Side-chain replacements in a nanobody against a VOC domain-containing protein

The target, a VOC domain-containing protein: MKISHLDHLVLTVADIEITCQFYQSALNFDVITFAENRKALQFGHQKINLHQAGKEFEPKALRPTAGSADLCFIAETPLEKVIEHLQHLNIEIIEGPIERTGAMGKILSIYLRDPDQNLIEISNY

The starting nanobody: QLQLVESGGGLVQAGGSMRLSCAASRNIDKFQVGWHRQAPGKQRELVAKILKDTTRYADSVKGRFTISRDNTKNTVYLQMNSLKVEDTAVYYCAAVDFKEAELYWGQGTQVTVSS

Backbone model:
């Protein structure tokens, strides 16, 4: 038995349109539509599927909850430039830059909140 | 294009209250709207922000200030209670349109808290 990687995850969100707009502008994710009306955020070789809170598609998590996620993204962009970009959009950096331990070793991280108050960590190796 | 006009500033005694208004020239229901302030010789700092019904506050104003919005009037308010001399600043309204990646600022309103 061998799993190679995480392919995608699901976020339950209060407002899909606001979430799409935030991630597209703040993190440069691509908004994709699939299966007629379903939305996802694509970046690199992965995606985040979006469910509207209270109207989640089946099968779903037992307690789909907006704001329950804590996610770390590795940026190819130098963190100094990430910080400048977020400041231009008036997005608060709530902690960092600070050293953390990532899956493959030490990372330098900053933290912010998305529209549902999920914790978003953006890091460089 | 969006215009933001702040109003409601002025002189107030310490311990008093004041409400600031930020009127937008068009609908801002899906915008992130915030109040920032700049005291003399200081950097501009976030005071409070709102996106839909989610609010955040600077620690220095938590429990004393309340941000709210009236979407029928395209207006965002900052209710400031228990004012302190250190709250003296120019207060700016800012709005972020994440769809267009645009940031808009008002011209500011002076708040002066006297002892």
């Amino acid at each position: 038995m061998k799993i190679s990687h995480l392919d995608h995850l699901v976020l339950t969100v209060a407002d899909i349109e606001i979430t799409c707009q935030f991630y597209q502008s703040a993190l440069n994710f691509d908004v994709i539509t699939f299966a007629e009306n379903r939305k996802a955020l694509q970046f690199g070789h992965q995606k985040i599927n979006l469910h509207q809170a209270g109207k989640e598609f089946e099968p779903k998590a037992l307690r789909p909850t907006a704001g329950s996620a804590d996610l770390c993204f590795i940026a190819e962009t130098p963190l100094e430039k990430v910080i400048e970009h977020l400041q231009h959009l008036n997005i608060e950096i709530i902690e960092g830059p600070i050293e953390r331990t990532g899956a493959m070793g030490k990372i330098l991280s900053i933290y912010l909140r998305d529209p549902d108050q999920n914790l978003i960590e953006i890091s460089n190796y | 294009q969006l215009q933001l006009v702040e109003s409601g500033g002025g002189l107030v005694q310490a311990g008093g209250s004041m409400r600031l208004s930020c009127a937008a020239s068009r609908n801002i229901d899906k915008f992130q709207v915030g109040w920032h302030r700049q005291a003399p010789g200081k950097q501009r700092e976030l005071v409070a922000k709102i996106l839909k019904d989610t609010t955040r506050y600077a620690d220095s104003v938590k429990g004393r200030f309340t941000i709210s919005r009236d979407n029928t009037k395209n207006t965002v308010y900052l209710q400031m209670n228990s004012l302190k001399v250190e709250d003296t600043a120019v207060y700016y309204c800012a709005a972020v349109d994440f769809k267009e990646a645009e940031l808009y600022w008002g011209q500011g309103t002076q708040v002066t808290v006297s002892s």

The site on the target includes a helical face bearing Glu17, Ile18, Gln21, Phe22 and Ser25, a helix and loop running from His88 to Ile94, and a patch of strand and loop around Arg113, Pro115 and Gln117. Every structure here comes from a model, and every effect on binding is computed from those structures rather than measured.

Each variant is built on, and compared with, the incumbent, the best design so far. Numbering is sequential along each chain, with no antibody scheme. Target residues are identified as such, and all others belong to the binder.

1. Q: Lys49 in CDR2 grazes target Glu92, and Leu103 in CDR3 rests against target Asn90. What follows from Lys49→Ser with Leu103→Val? A: A large predicted gain makes this the incumbent. Ser49 has no lasting contact, Val103 meets target Leu89 and Asn90, and Trp105 also reaches that asparagine, although Lys30 loses a salt bridge and Gln32 a hydrogen bond. Smaller side chains may let the surfaces settle together, but neither replacement can be credited alone.

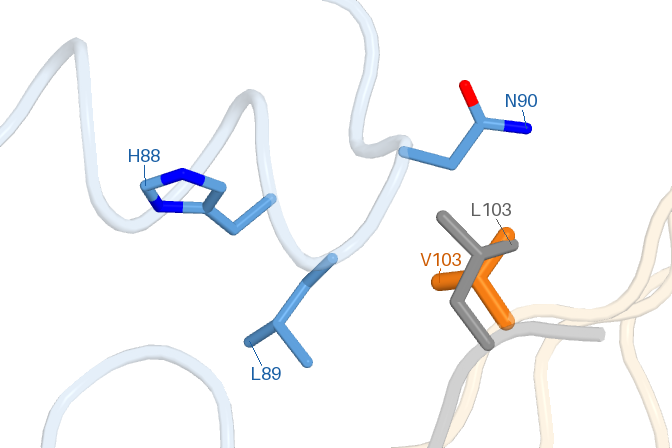
Leu103→Val beside target Leu89 and Asn90, with the old side chain gray, the new one orange and target residues blue. Only one of the repeated predictions is pictured each time, with dashes for its possible hydrogen bonds; the description keeps to bonds found in a majority of the models.

2. Q: In CDR2, Lys52 pairs with target Asp15 and touches target Ile18, while Thr54 lies against target Gln117. How do Lys52→Gly and Thr54→Asn fare? A: They bring a predicted gain and are carried forward. Gly52 only brushes target Ile18, but Asn54 keeps the threonine's contact and hydrogen-bonds to the backbone of target Pro115. Further bonds join the Thr55 backbone to target Gln117, and Gln32 to the backbone of target Asn90. Together these may outweigh the lost salt bridge.

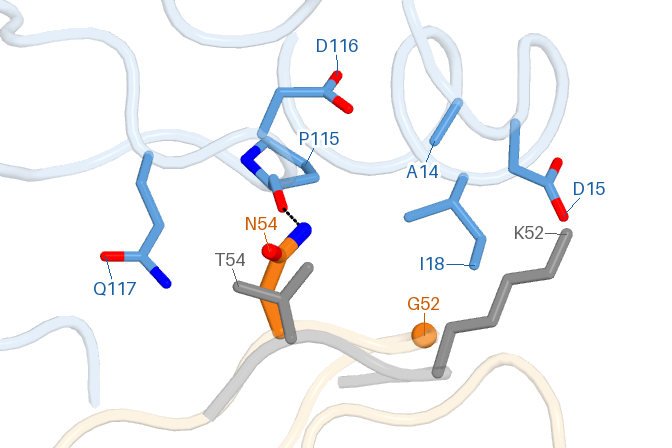
Lys52→Gly and Thr54→Asn near target Asp15, Ile18, Pro115 and Gln117.

3. Q: Lys30 in CDR1 pairs with target Asp15 and touches target Ile18. Arg56 in CDR2 forms a salt bridge with target Glu92, close to the like charge of target Arg113. What about Lys30→Tyr with Arg56→Lys? A: The result is a predicted loss. Tyr30 lies against target Glu17 and Ile18, Lys56 scarcely reaches the target, and Thr55 loses its backbone bond. Lysine keeps the charge but may lack the reach of arginine's broad tip, though the tyrosine could also contribute.

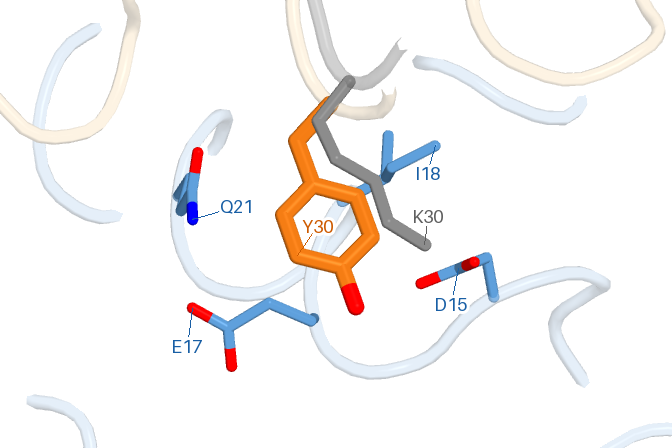
Lys30→Tyr beside target Asp15, Glu17 and Ile18.

4. Q: The Thr55 backbone bonds to target Gln117, and Arg56 pairs with target Glu92. What do Thr55→Asn and Arg56→Asp do? A: The predicted loss is large, and the binder cannot be placed reliably. A plausible cause is repulsion between the new aspartate and the target's glutamate.

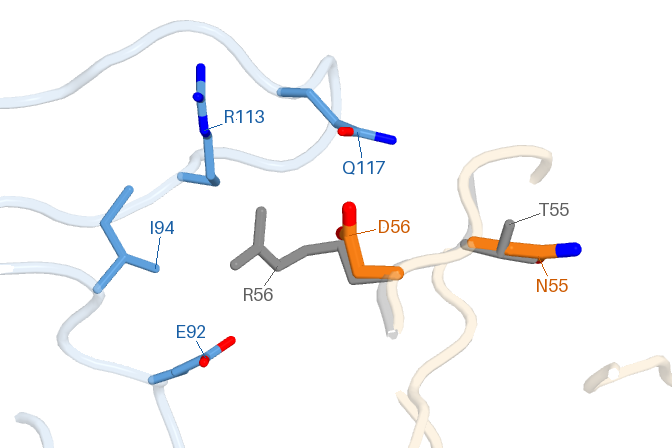
Thr55→Asn and Arg56→Asp overlaid on the incumbent's pose, near target Glu92, Arg113 and Gln117.

5. Q: Phe98 in CDR3 nestles among target Gln21, Phe22, Ser25 and Ile91, its backbone bonded to that serine. Val103 touches target Leu89. What comes of Phe98→Tyr with Val103→Ile? A: A large loss is predicted, with no dependable pose. Tyrosine's hydroxyl may be hard to accommodate in a partly nonpolar pocket, but this variant cannot separate the two replacements.

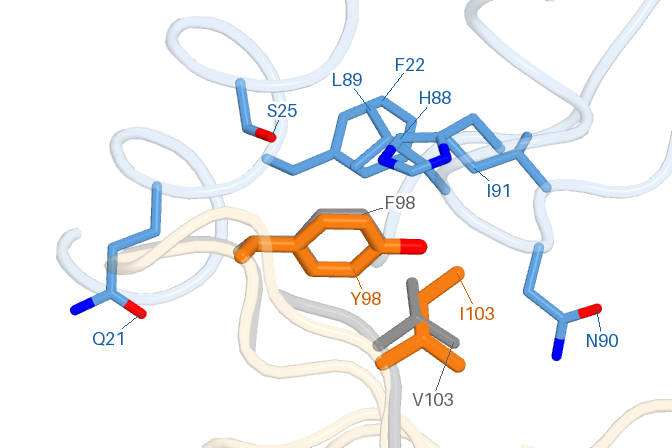
Phe98→Tyr and Val103→Ile among target Phe22, Ser25, Leu89 and Ile91.

6. Q: Ala101 in CDR3 just skims target Ser25 and Leu89. How does Ala101→Tyr compare? A: It gives a large predicted loss. The model finds no convincing arrangement, perhaps because the ring needs more room than this position offers.

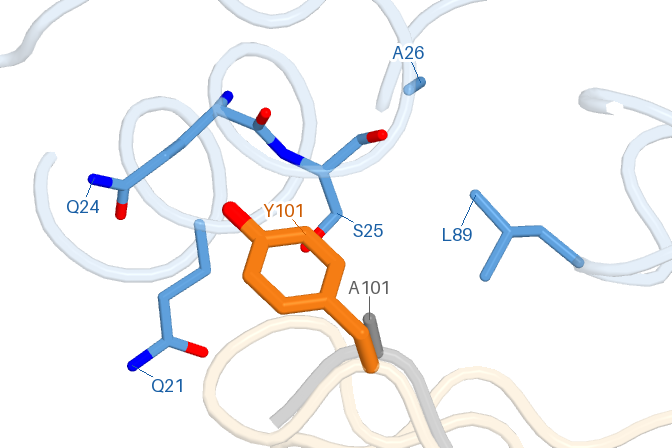
Ala101→Tyr overlaid on the incumbent's pose, near target Ser25 and Leu89.

7. Q: Leu51 in CDR2 sits against target Ile18 and Pro115. What happens with Leu51→Ile? A: A gain is predicted, and this variant becomes the incumbent. Ile51 has the same partners, so the contacts do not explain the result. Branching nearer the backbone may suit this nonpolar patch.

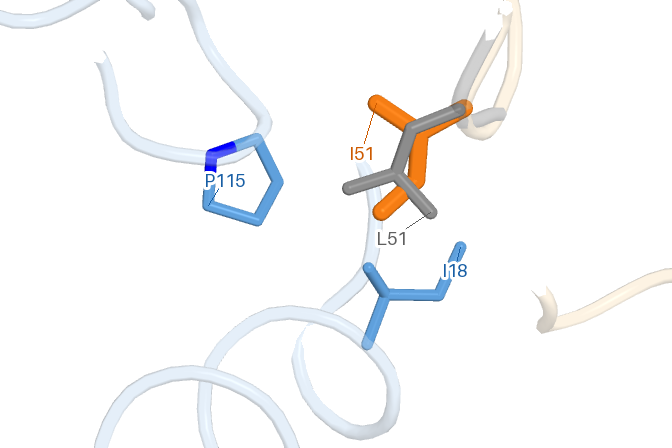
Leu51→Ile beside target Ile18 and Pro115.

8. Q: Lys30 now forms salt bridges with target Asp15 and Glu17 and leans on target Ile18. What is the effect of Lys30→Met? A: Predicted binding is about level, so lysine stays. Met30 touches target Glu17 and Ile18, while Asn54 slips off target Gln117. The salt bridges appear dispensable when a long, flexible chain still covers this surface.

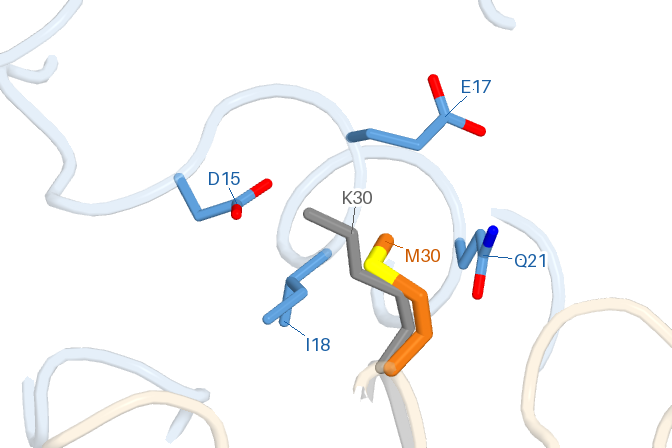
Lys30→Met near target Asp15, Glu17 and Ile18.

9. Q: With Lys30 bridging those same acids and Val103 against target Leu89, what do Lys30→Asn and Val103→Leu bring? A: They bring a predicted loss. Asn30 retains only target Ile18, and Leu103 trades target Leu89 for target Asn90. Either the shorter reach at 30 or the lost hydrophobic contact at 103 could be responsible.

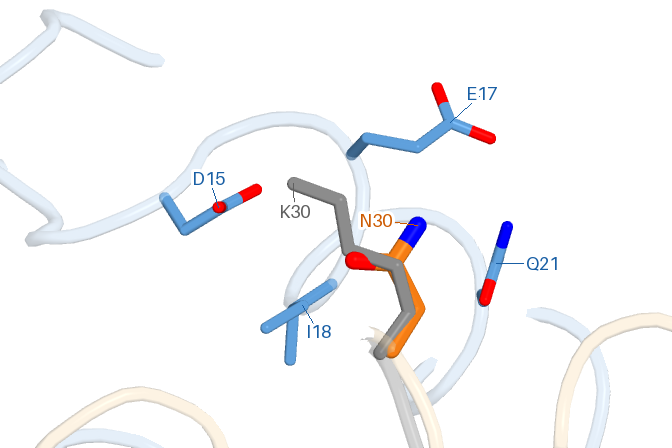
Lys30→Asn beside target Asp15, Glu17 and Ile18.

10. Q: Ile51 covers target Ile18 and Pro115, while Arg56 pairs with target Glu92 and lies along target Arg113. Where do Ile51→Val and Arg56→Gly lead? A: To a large predicted loss, without a trustworthy pose. Glycine cannot form the salt bridge and valine offers less nonpolar surface, so both may contribute.

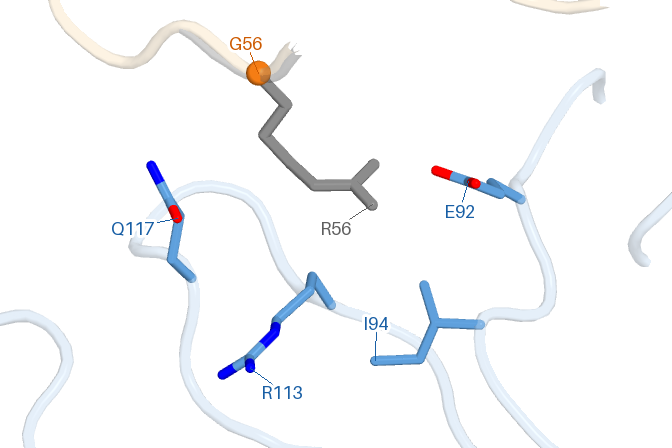
Arg56→Gly overlaid on the incumbent's pose, near target Glu92 and Arg113.

11. Q: In CDR3, Val96 contacts target Leu89 and Lys99 contacts target Gln21. How do Val96→Ile and Lys99→Leu perform? A: The pair produces a large predicted loss. The binder shifts, bringing Ile96 to target Gln21 and leaving Leu99 without a steady partner. Lys30, Gln32 and Asn54 each lose a contact too, suggesting that a poor fit in CDR3 unsettles the other loops.

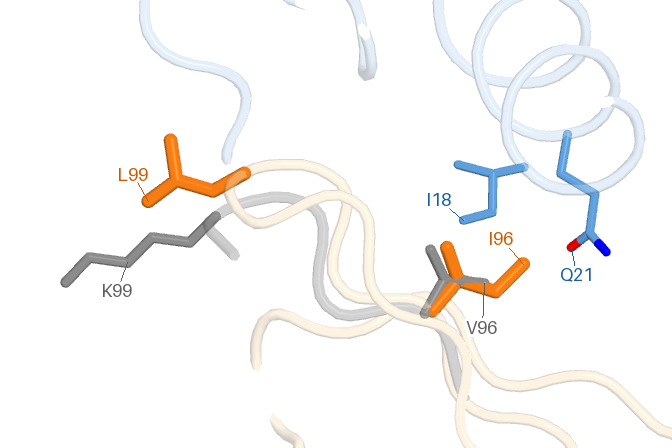
Val96→Ile and Lys99→Leu near target Ile18 and Gln21, with the incumbent overlaid on the variant's pose.

12. Q: Phe98 occupies its pocket by target Phe22 and Ile91, and Val103 meets target Leu89. What about Phe98→Leu with Val103→Tyr? A: A loss is predicted. The binder sits differently, with Leu98 against target Asn28 and His85, and Tyr103 hydrogen-bonded to that histidine and touching target His88. The phenylalanine ring may have anchored the earlier pose, or the bulky tyrosine may displace it.

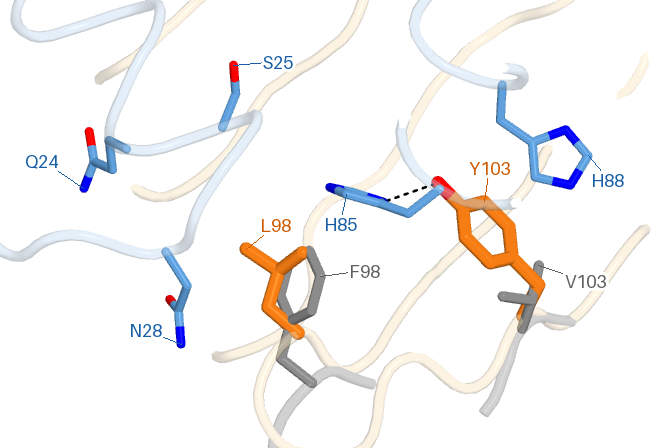
Phe98→Leu and Val103→Tyr near target Asn28, His85 and His88, with the incumbent overlaid on the variant's pose.

13. Q: Asn54 bonds to the backbone of target Pro115 and rests on target Gln117. What does Asn54→Ser change? A: The prediction is essentially unchanged, and asparagine stays. Ser54 hydrogen-bonds to both partners, and Val103 picks up target Asn90. Either small hydrogen-bond donor seems to serve.

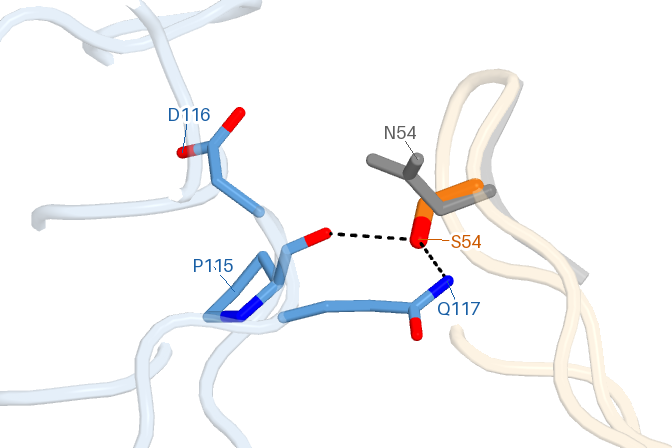
Asn54→Ser beside target Pro115 and Gln117.

14. Q: Lys30 engages target Asp15, Glu17 and Ile18, and the Thr55 backbone bonds to target Gln117. What follows from Lys30→Tyr with Thr55→Leu? A: This variant shows a predicted loss. Leu55 keeps the backbone bond and Tyr30 touches target Glu17 and Ile18, but Gln32 and Asn54 each lose a contact. A rigid ring may fit position 30 less well than a flexible chain, although it is never tested alone.

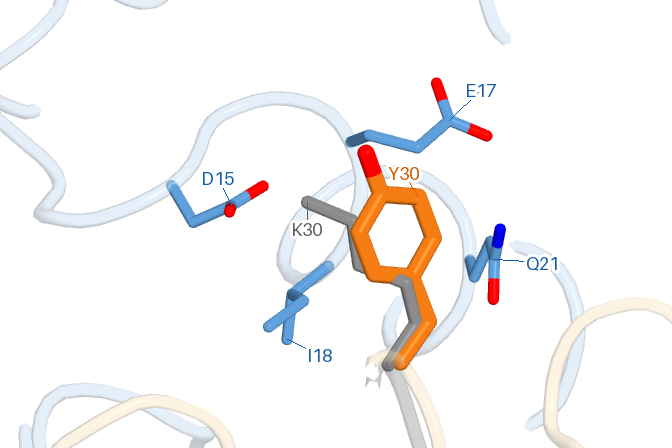
Lys30→Tyr near target Asp15, Glu17 and Ile18.

15. Q: Lys99 lies against target Gln21. How does Lys99→Asp fare? A: It causes a large predicted loss, and the pose becomes uncertain. Aspartate may be too short to make that contact, and its charge may be unwelcome on the helix carrying target Glu17.

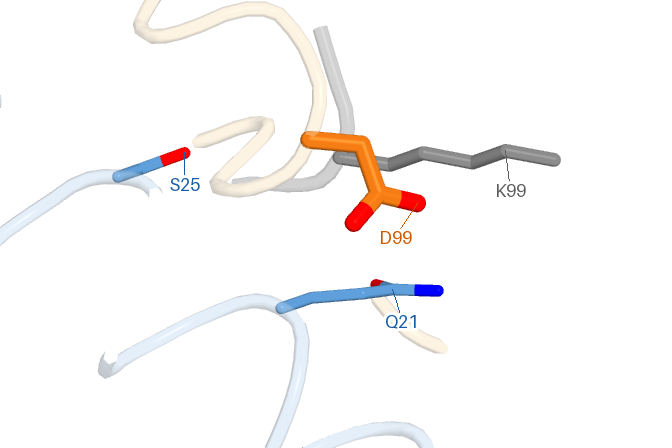
Lys99→Asp overlaid on the incumbent's pose, near target Gln21 and Ser25.

16. Q: Phe31 in CDR1 has no lasting target contact, while Val103 touches target Leu89. What comes of Phe31→Ile with Val103→Leu? A: The outcome is a predicted loss. Ile31 also lacks a partner, and Leu103 again moves to target Asn90. Gln32, Asn54 and framework Leu46 lose contacts, so the phenylalanine may support the binding surface indirectly, though the leucine at 103 could account for the result.

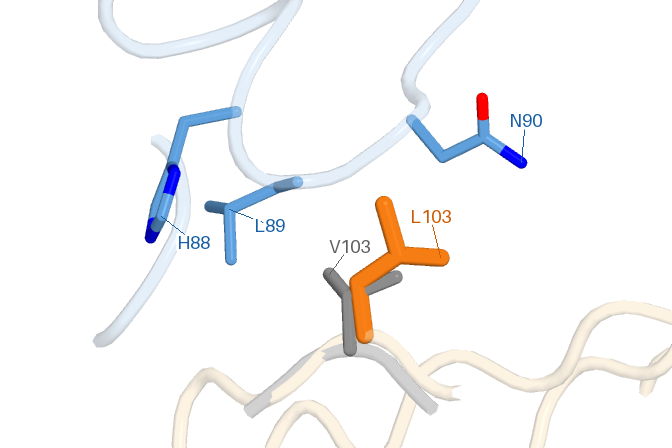
Val103→Leu beside target Leu89 and Asn90.

17. Q: With Val103 against target Leu89, what does Val103→Ile do alone? A: It yields a predicted loss, even though Ile103 keeps that contact and adds target Asn90. The contacts do not explain this, but the extra carbon may crowd the interface. The larger loss in variant 5 suggests that Tyr98 carries a cost of its own.

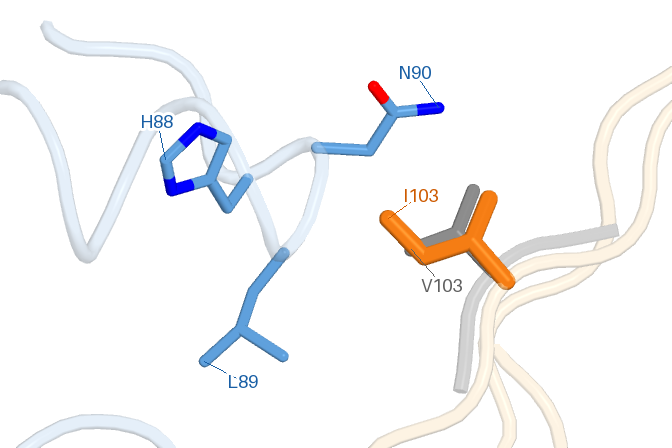
Val103→Ile beside target Leu89 and Asn90.

18. Q: Val96 also rests on target Leu89. What is the effect of Val96→Leu? A: A large loss is predicted. Leu96 keeps its partner and Val103 gains target Asn90, but Gln32 loses its hydrogen bond and Phe98 no longer presses against target Ser25. The longer side chain probably pushes neighbouring contacts apart.

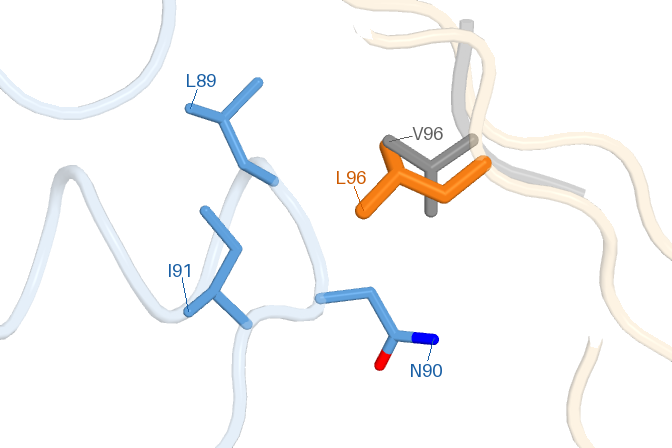
Val96→Leu near target Leu89, Asn90 and Ile91.

The best design overall is variant 7, a large predicted gain over the start, with a confidently modelled interface. It carries Lys49→Ser, Leu51→Ile, Lys52→Gly, Thr54→Asn and Leu103→Val.

Its sequence: QLQLVESGGGLVQAGGSMRLSCAASRNIDKFQVGWHRQAPGKQRELVASIIGDNTRYADSVKGRFTISRDNTKNTVYLQMNSLKVEDTAVYYCAAVDFKEAEVYWGQGTQVTVSS

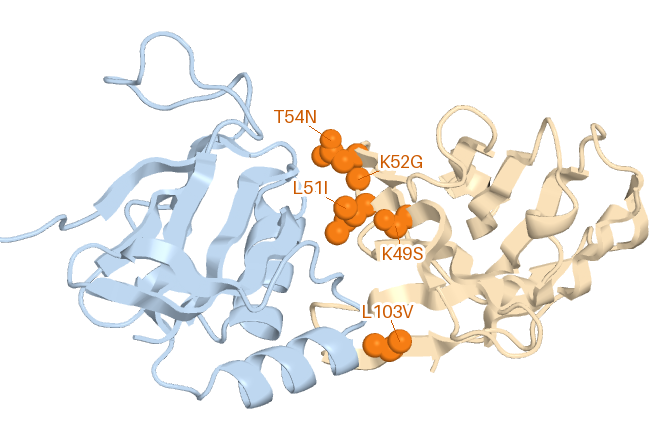
The whole final complex, with the target pale blue, the binder pale orange and side chains that differ from the start as orange spheres.

What does this target want from a binder? In CDR3, the predictions favor phenylalanine at 98 in the pocket by target Phe22 and Ile91, compact valines at 96 and 103 against target Leu89, and lysine at 99 along target Gln21. In CDR2, they favor isoleucine at 51 over target Ile18 and Pro115, a small hydrogen-bond donor at 54, and arginine at 56 facing target Glu92. The case for that arginine, for Phe98 and for small residues at 49 and 52 rests on paired replacements. Position 30 accepts a long, flexible chain, charged or neutral.

The predictions disfavor extra bulk at 96, 101 and 103, aspartate at 99, and probably shortening or reversing the charge of residue 56. Even one added carbon beside target Leu89 brings a predicted loss, so fit there appears to matter more than additional contact.